Minibinder variants against a DUF3368 domain-containing protein

The binder covers a mostly helical surface of a DUF3368 domain-containing protein, where leucine, valine and tyrosine side chains lie among charged and polar ones. The binder itself is a helical miniprotein of 82 residues. All structures and binding outcomes here are computed predictions, not measurements.

Target sequence: MDLVISDSSVLIHIASIHRISLLKKLFHHLLLPPAVWQEVVEQGGDRAGVNEVRQAQQAGWIEIATPGNILVLKLLKRELDAGEAEVIALALERQATLIFMDEAEGRRVAEVYGLSKTGTVGILIRAKQAGYITSLKTELDNLLHQGHFWIKDTLYSAVLKAVGEDG

Starting binder sequence: FNEFFIPLGERPDETLIEHLEREFSVESIDRGLEALIEMLKAVGAEGFKAYIEEQIKNSKNRRQALAYTVLYLIVMERAARQ

Folding the sequences together gives this model.
Amino acid sequence: MDLVISDSSVLIHIASIHRISLLKKLFHHLLLPPAVWQEVVEQGGDRAGVNEVRQAQQAGWIEIATPGNILVLKLLKRELDAGEAEVIALALERQATLIFMDEAEGRRVAEVYGLSKTGTVGILIRAKQAGYITSLKTELDNLLHQGHFWIKDTLYSAVLKAVGEDG
Amino acid sequence: FNEFFIPLGERPDETLIEHLEREFSVESIDRGLEALIEMLKAVGAEGFKAYIEEQIKNSKNRRQALAYTVLYLIVMERAARQ
């Protein structure tokens, strides 16, 4: 079955609009490296949706998994922050089928290693296509206003046009 | 080309990966990366690829082989950005 690993940024943004349950519906099971868990939950403070992530881990569909190849991890940390390095190291080690990654540098490195990736907007597009949300526009607007997620106007317009929501 | 890998000269039966694992410091990682970039410049892309492929072939385990693969990709990426 698919093996999906999440970064901090995507998880924080999806949590900020209270849509963590979409991740279970779309992907069924997620792995998080310890640095991602620490950033999202342990350092999450009063961020919206932190309890949803904690409940997902308690329910067992979000699992904390530690990358075991320490040298690979140290090499990646020369290029990336700890969360991104752990996601990619774990993905290479476990042969992950998909990683969540929004940050440009992490996405570029993932591309070099041949890892399949998606981001916050891509997840919401998948949710719309699967029928789990009725309005992509509403979710994107919530990201902007509640999640502090910046979206270029041209991307916002193009994505809504592509799913037939160009209003 | 051993002149770029002083630790290998000091411990001739020690691979670059074994050296990096033994030192396990930011400085030794940076020195290893810099030495590999200089090797790439000296022997060209095909020579460097052949060197890394031989190291992977001679690796003791999959963990070391992956480390050489990651090293190769980081070196090639840094060189391309310069």

Each design is made from, and compared with, the baseline, meaning the best design so far. The starting binder is the first baseline.

The first design combines Arg62→Ser and Arg78→Tyr in binder helix 5. Arg62 grazes target Gln95, while binder Arg78 forms a salt bridge with target Glu79 and lies near the target's own Arg78. Predicted binding goes down. The binder has no reliable placement, so its new contacts are unknown. Losing the salt bridge may matter, but neither substitution is tested alone.

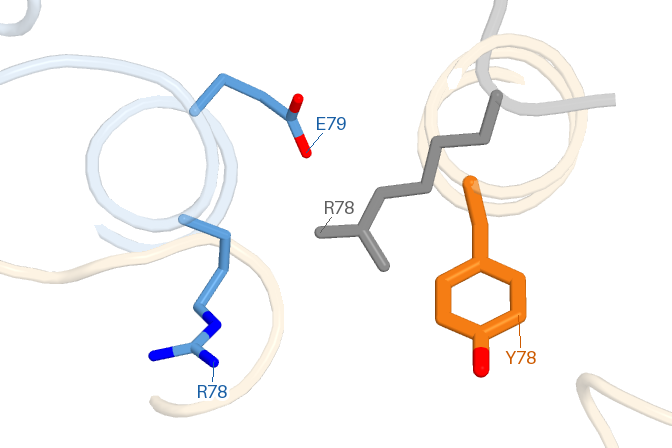
Binder Arg78→Tyr overlaid on the baseline pose, with the old side chain gray, the new one orange, and target Arg78 and Glu79 blue. Dashes in these pictures mark polar contacts in a single prediction; the description keeps to bonds found in a majority of the models.

Ser25→Thr comes with Leu73→Lys. Binder Ser25, in a loop, makes no lasting target contact, and Leu73, in helix 5, rests on target Val112 and Tyr113. The prediction is that this is probably a worse binder. Its position is uncertain, and suspicion falls on Leu73→Lys as the substitution at the interface.

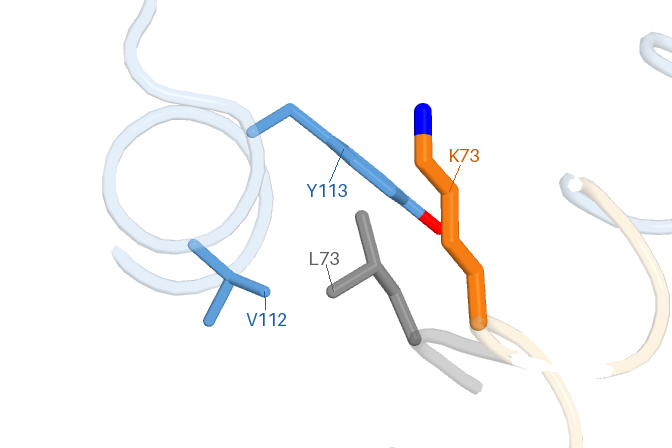
Leu73→Lys overlaid on the baseline pose, beside target Val112 and Tyr113.

Arg62→Gly and Ile74→Gln both alter helix 5, where Arg62 brushes target Gln95 and Ile74 lies against target Leu75 and Glu79. With this pair, the binder is expected to bind less tightly. No dependable complex emerges. Glutamine may cover the target leucine poorly, or glycine may loosen the helix.

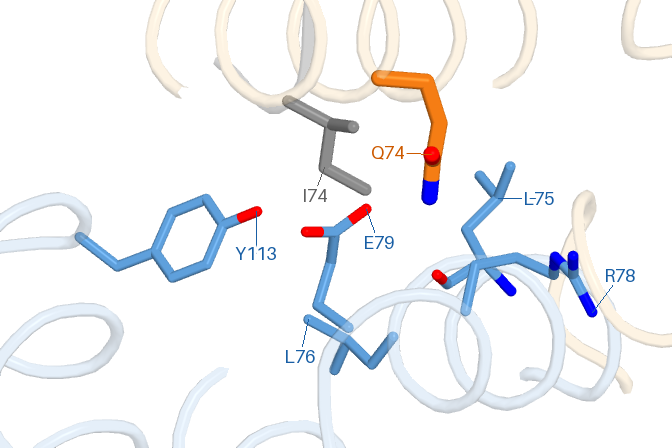
Ile74→Gln overlaid on the baseline pose, near target Leu75, Leu76 and Glu79.

Ile37→Thr changes a helix 3 residue with no regular target partner, and Leu73→Asn replaces the leucine on target Val112 and Tyr113. Together they yield a looser binder in the prediction, with no settled orientation. Asparagine may be too short and polar to cover that patch, though Thr37 could also disturb the binder's fold.

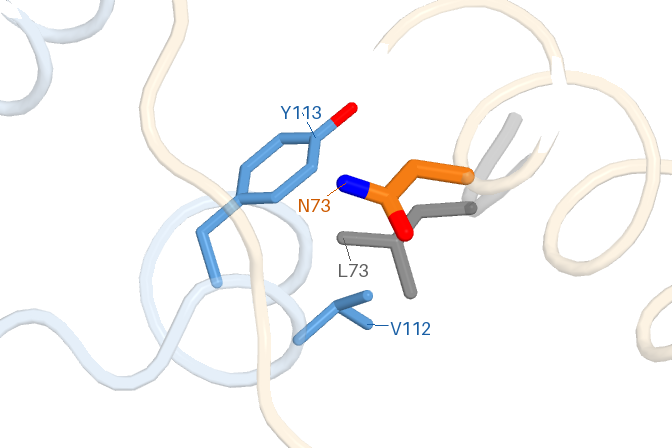
Leu73→Asn overlaid on the baseline pose, beside target Val112 and Tyr113.

Leu73→Lys alone changes the same contact with target Val112 and Tyr113. Predicted affinity is lower than the baseline's, and the placement is again unresolved. Lysine is thus enough to hurt this particular baseline, perhaps because its interface cannot spare the leucine's nonpolar contact.

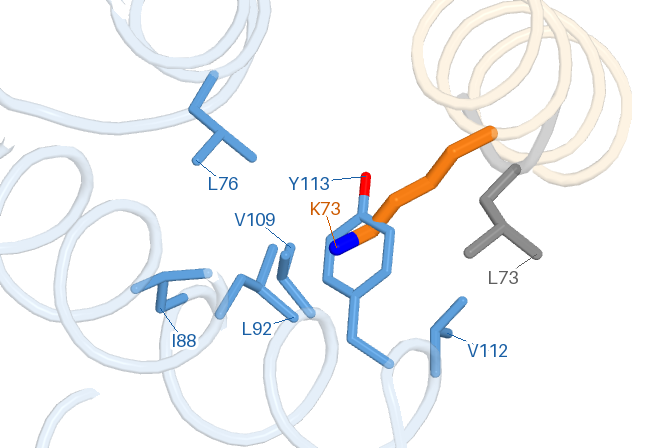
Leu73→Lys overlaid on the baseline pose, near target Leu76, Val109, Val112 and Tyr113.

Val70→Leu and Glu77→Trp are paired in helix 5. Val70 nestles among target Val72, Leu75 and Leu76, and Glu77 forms a salt bridge with target Arg108. Computed binding drops. There is no trustworthy structure to inspect, but crowding at position 70 and loss of the charge pair are both plausible causes.

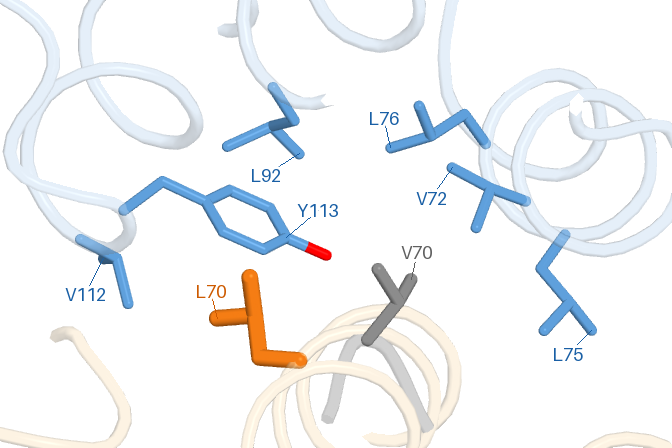
Val70→Leu among target Val72, Leu75, Leu76 and Tyr113.

Val70→Tyr changes only the valine facing target Val72, Leu75 and Leu76. As modelled, this is probably a poorer binder. No clear binding mode appears, and the likely reason is that a tyrosine ring needs more room than this hydrophobic site offers.

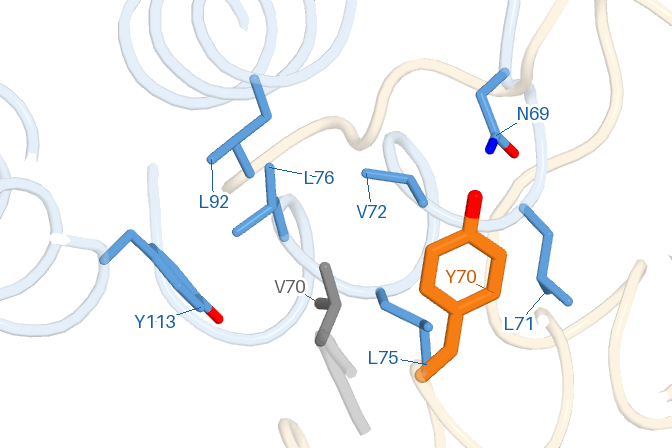
Val70→Tyr overlaid on the baseline pose, among target Val72, Leu75 and Leu76.

Asp30→Trp in helix 3 accompanies Arg81→Gln in helix 5. Asp30 forms a salt bridge with target Arg78, and Arg81 sits near the similarly charged target Arg108. The binder is expected to hold less tightly, and it cannot be placed with confidence. Losing the salt bridge may outweigh any relief from repulsion. The starting binder remains the baseline.

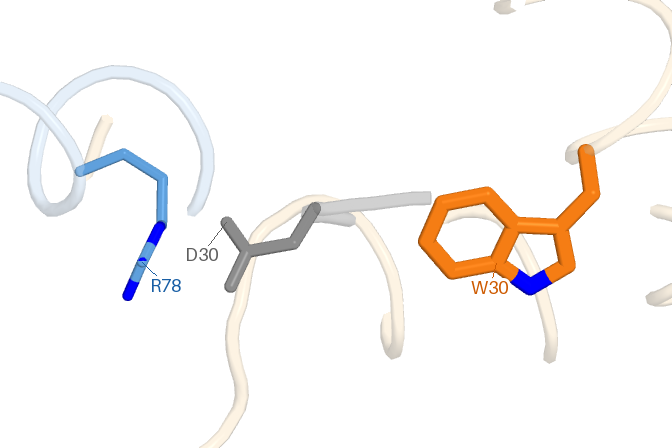
Asp30→Trp overlaid on the baseline pose, beside target Arg78.

Phe24→Gly removes a binder loop side chain that leans on target Ile70 and Lys74. It yields a far tighter predicted binder, which becomes the baseline. Gly24 makes a backbone hydrogen bond to target Lys74, and binder Arg78 no longer lies close to target Arg78. Glycine's small size and flexibility probably let the loop approach in a way the ring prevents.

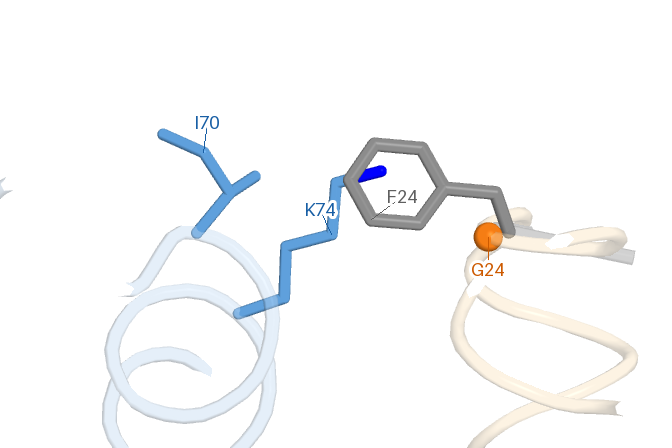
Phe24→Gly beside target Ile70 and Lys74.

Val70→Phe replaces a valine that now touches target Tyr113 as well as Val72, Leu75 and Leu76. Computed affinity is far lower than the baseline's, and no convincing complex forms. Phenylalanine is nonpolar, so size looks like the problem, in keeping with the leucine and tyrosine designs.

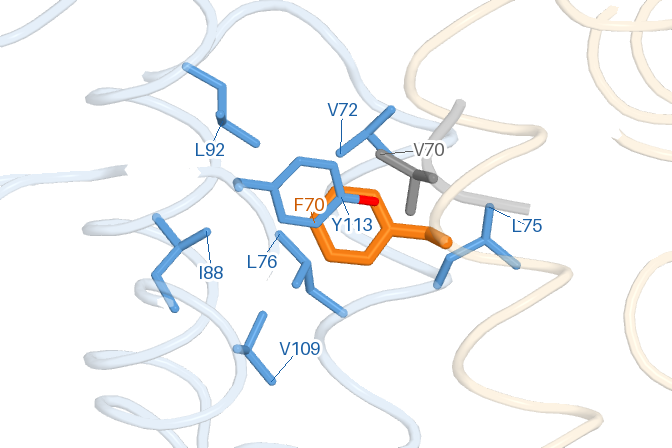
Val70→Phe among target Val72, Leu75, Leu76 and Tyr113.

Ile17→Val in helix 2 is combined with Arg63→Asp in helix 5. Ile17 touches target Leu71. Arg63 hydrogen-bonds to the backbone of target Gly68 and lies against target Asn69, to which its own backbone also bonds. Predicted binding goes up, and both substitutions enter the baseline. The Leu71 and Asn69 contacts persist without the Gly68 bond. Binder Ile29 and Leu66 pick up target Leu75 and Glu93 respectively, while binder Arg81 loses a salt bridge with target Glu79. The binder may seat itself better, but the credit cannot be divided.

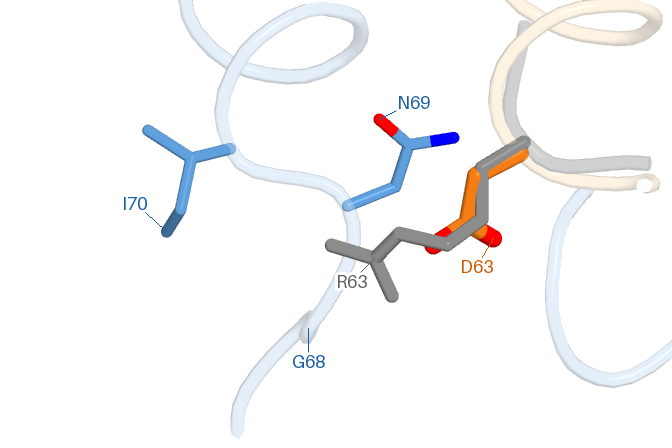
Arg63→Asp beside target Gly68, Asn69 and Ile70.

Asp63→Gln and Glu77→Trp replace the aspartate on target Asn69 and the glutamate that pairs with target Arg108 and touches Val112. The prediction points to a worse binder. Gln63 keeps the Asn69 contacts, while Trp77 lies against target Glu79 and Val109, and binder Leu66 leaves target Glu93. The lost Arg108 salt bridge is a likely cost, although Glu77→Trp is not isolated.

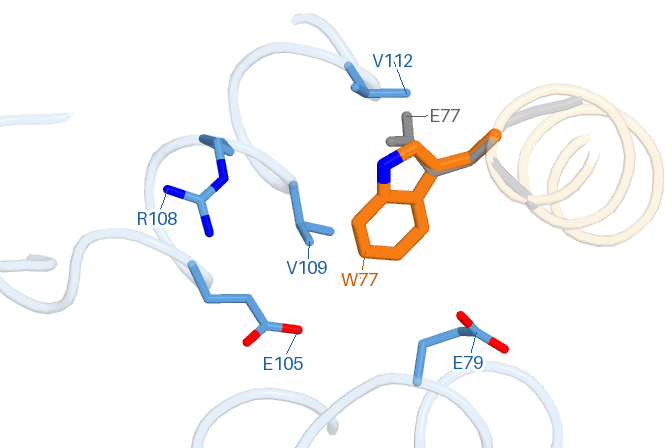
Glu77→Trp near target Glu79, Arg108, Val109 and Val112.

Val17→Trp and Val26→Trp change a helix 2 valine on target Leu71 and a helix 3 valine just within reach of target Arg78. With both, the binder is expected to bind much less tightly. Trp17 still meets Leu71, and Trp26 spreads over target Lys74, Lys77 and Arg78. However, binder Gly24 loses its hydrogen bond, Ile29 leaves target Leu75, and Arg81 loses a salt bridge with target Glu105. The added bulk probably displaces more useful contacts.

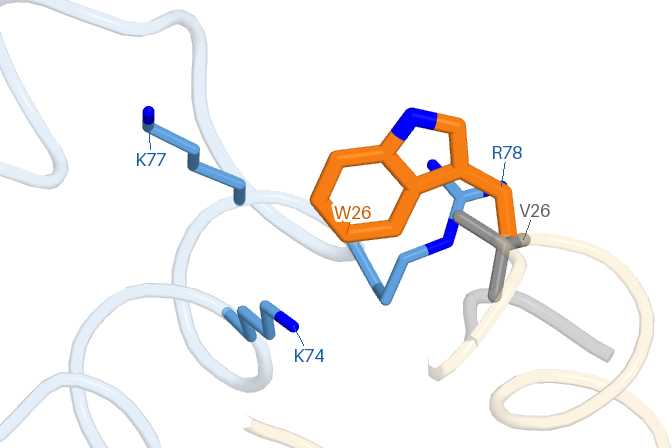
Val26→Trp beside target Lys74, Lys77 and Arg78.

Leu73→Lys is paired with Glu77→Asp. In this baseline Leu73 touches target Tyr113, while Glu77 bridges to target Arg108 and touches Val112. Predicted affinity is higher, and both substitutions are carried forward. Lys73 covers Val112 and Tyr113, presumably with its hydrocarbon stem, and Asp77 keeps the salt bridge despite lying near target Glu79. Binder Arg81 trades its bridge to target Glu105 for contact with Arg108. Since lysine hurts the starting binder, its effect seems to depend on Asp77, the earlier substitutions, or both.

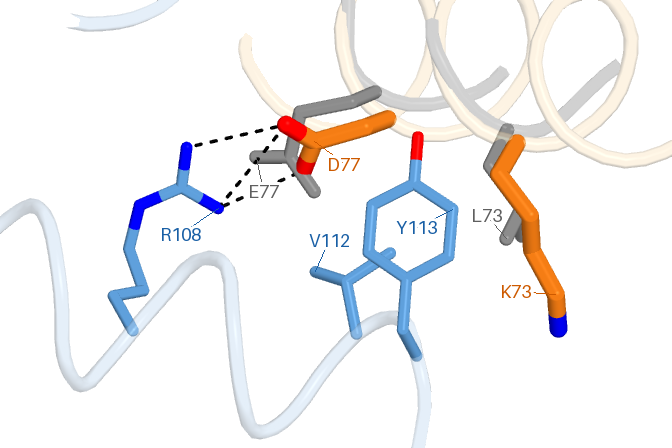
Leu73→Lys and Glu77→Asp beside target Arg108, Val112 and Tyr113.

Leu20→Pro and Asp63→Ala replace a helix 2 leucine on target Leu71 and the aspartate on target Asn69. Modelled binding falls sharply. Pro20 only skims target Lys74, and Ala63 retains just the backbone bond to Asn69. Binder Val17, Gly24 and Ile29 lose their respective contacts with target Leu71, Lys74 and Leu75. Proline may distort helix 2 and the following loop, though the alanine could contribute.

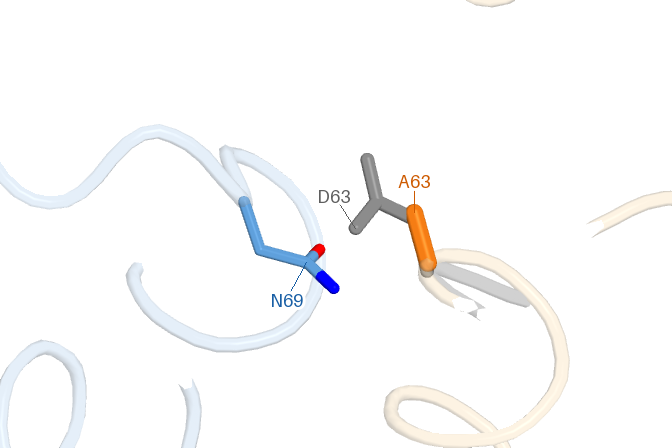
Asp63→Ala beside target Asn69.

Ile29→Tyr changes a helix 3 residue lying across target Lys74, Leu75 and Arg78. It yields a binder predicted to be looser. Tyr29 keeps Leu75 and Arg78 and hydrogen-bonds to target Glu79. Binder Leu20 shifts to target Lys74 and Leu75, and binder Gln64 reaches target Leu71, but Val17 and Leu20 both leave that leucine and Gly24 loses its bond. The larger ring seems to push the neighboring segment out of place.

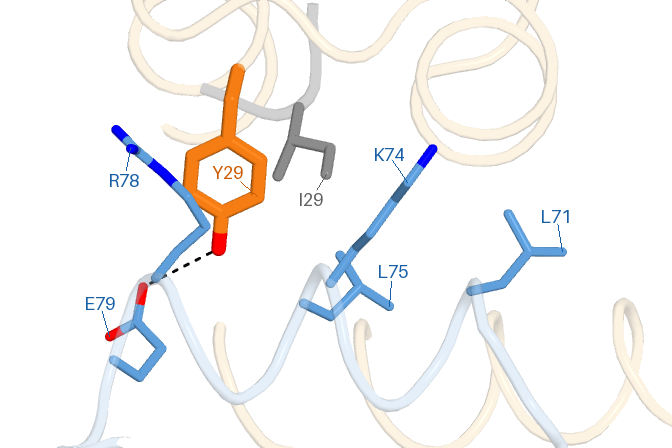
Ile29→Tyr near target Leu71, Lys74, Leu75, Arg78 and Glu79.

The best design overall carries Ile17→Val, Phe24→Gly, Arg63→Asp, Leu73→Lys and Glu77→Asp. It is predicted to bind far better than the starting binder, with a confidently modelled interface.

Final binder sequence: FNEFFIPLGERPDETLVEHLEREGSVESIDRGLEALIEMLKAVGAEGFKAYIEEQIKNSKNRDQALAYTVLYKIVMDRAARQ

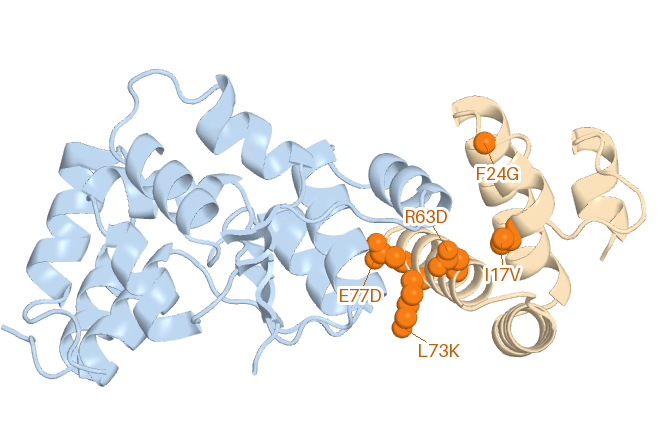
The whole final complex, with the target pale blue, the binder pale orange and side chains that differ from the start as orange spheres.

The predictions favor modestly sized aliphatic side chains over this target's hydrophobic patch. Binder Val17, Leu20 and Ala67 cover target Leu71. Binder Ile29, Val70, Leu71 and Ile74 surround target Leu75, and binder Leu66 meets target Val72 and Leu92. Valine fares best of the residues tried at position 70, and glycine at position 24, with its backbone bond to target Lys74, brings the one large gain.

Around that core, the favored design pairs binder Asp30 with target Arg78, an acidic residue at 77 with target Arg108, and binder Arg78 with target Glu79, while binder Asp63 sits on target Asn69. Position 73 appears to need enough hydrocarbon to cover target Val112 and Tyr113, with lysine favored only in the later baseline alongside Asp77. The predictions argue against aromatic rings at 29 and 70. On the less direct evidence of paired substitutions, they also disfavor tryptophans at 17 and 26, proline at 20, glutamine at 74 and removal of those three salt bridges.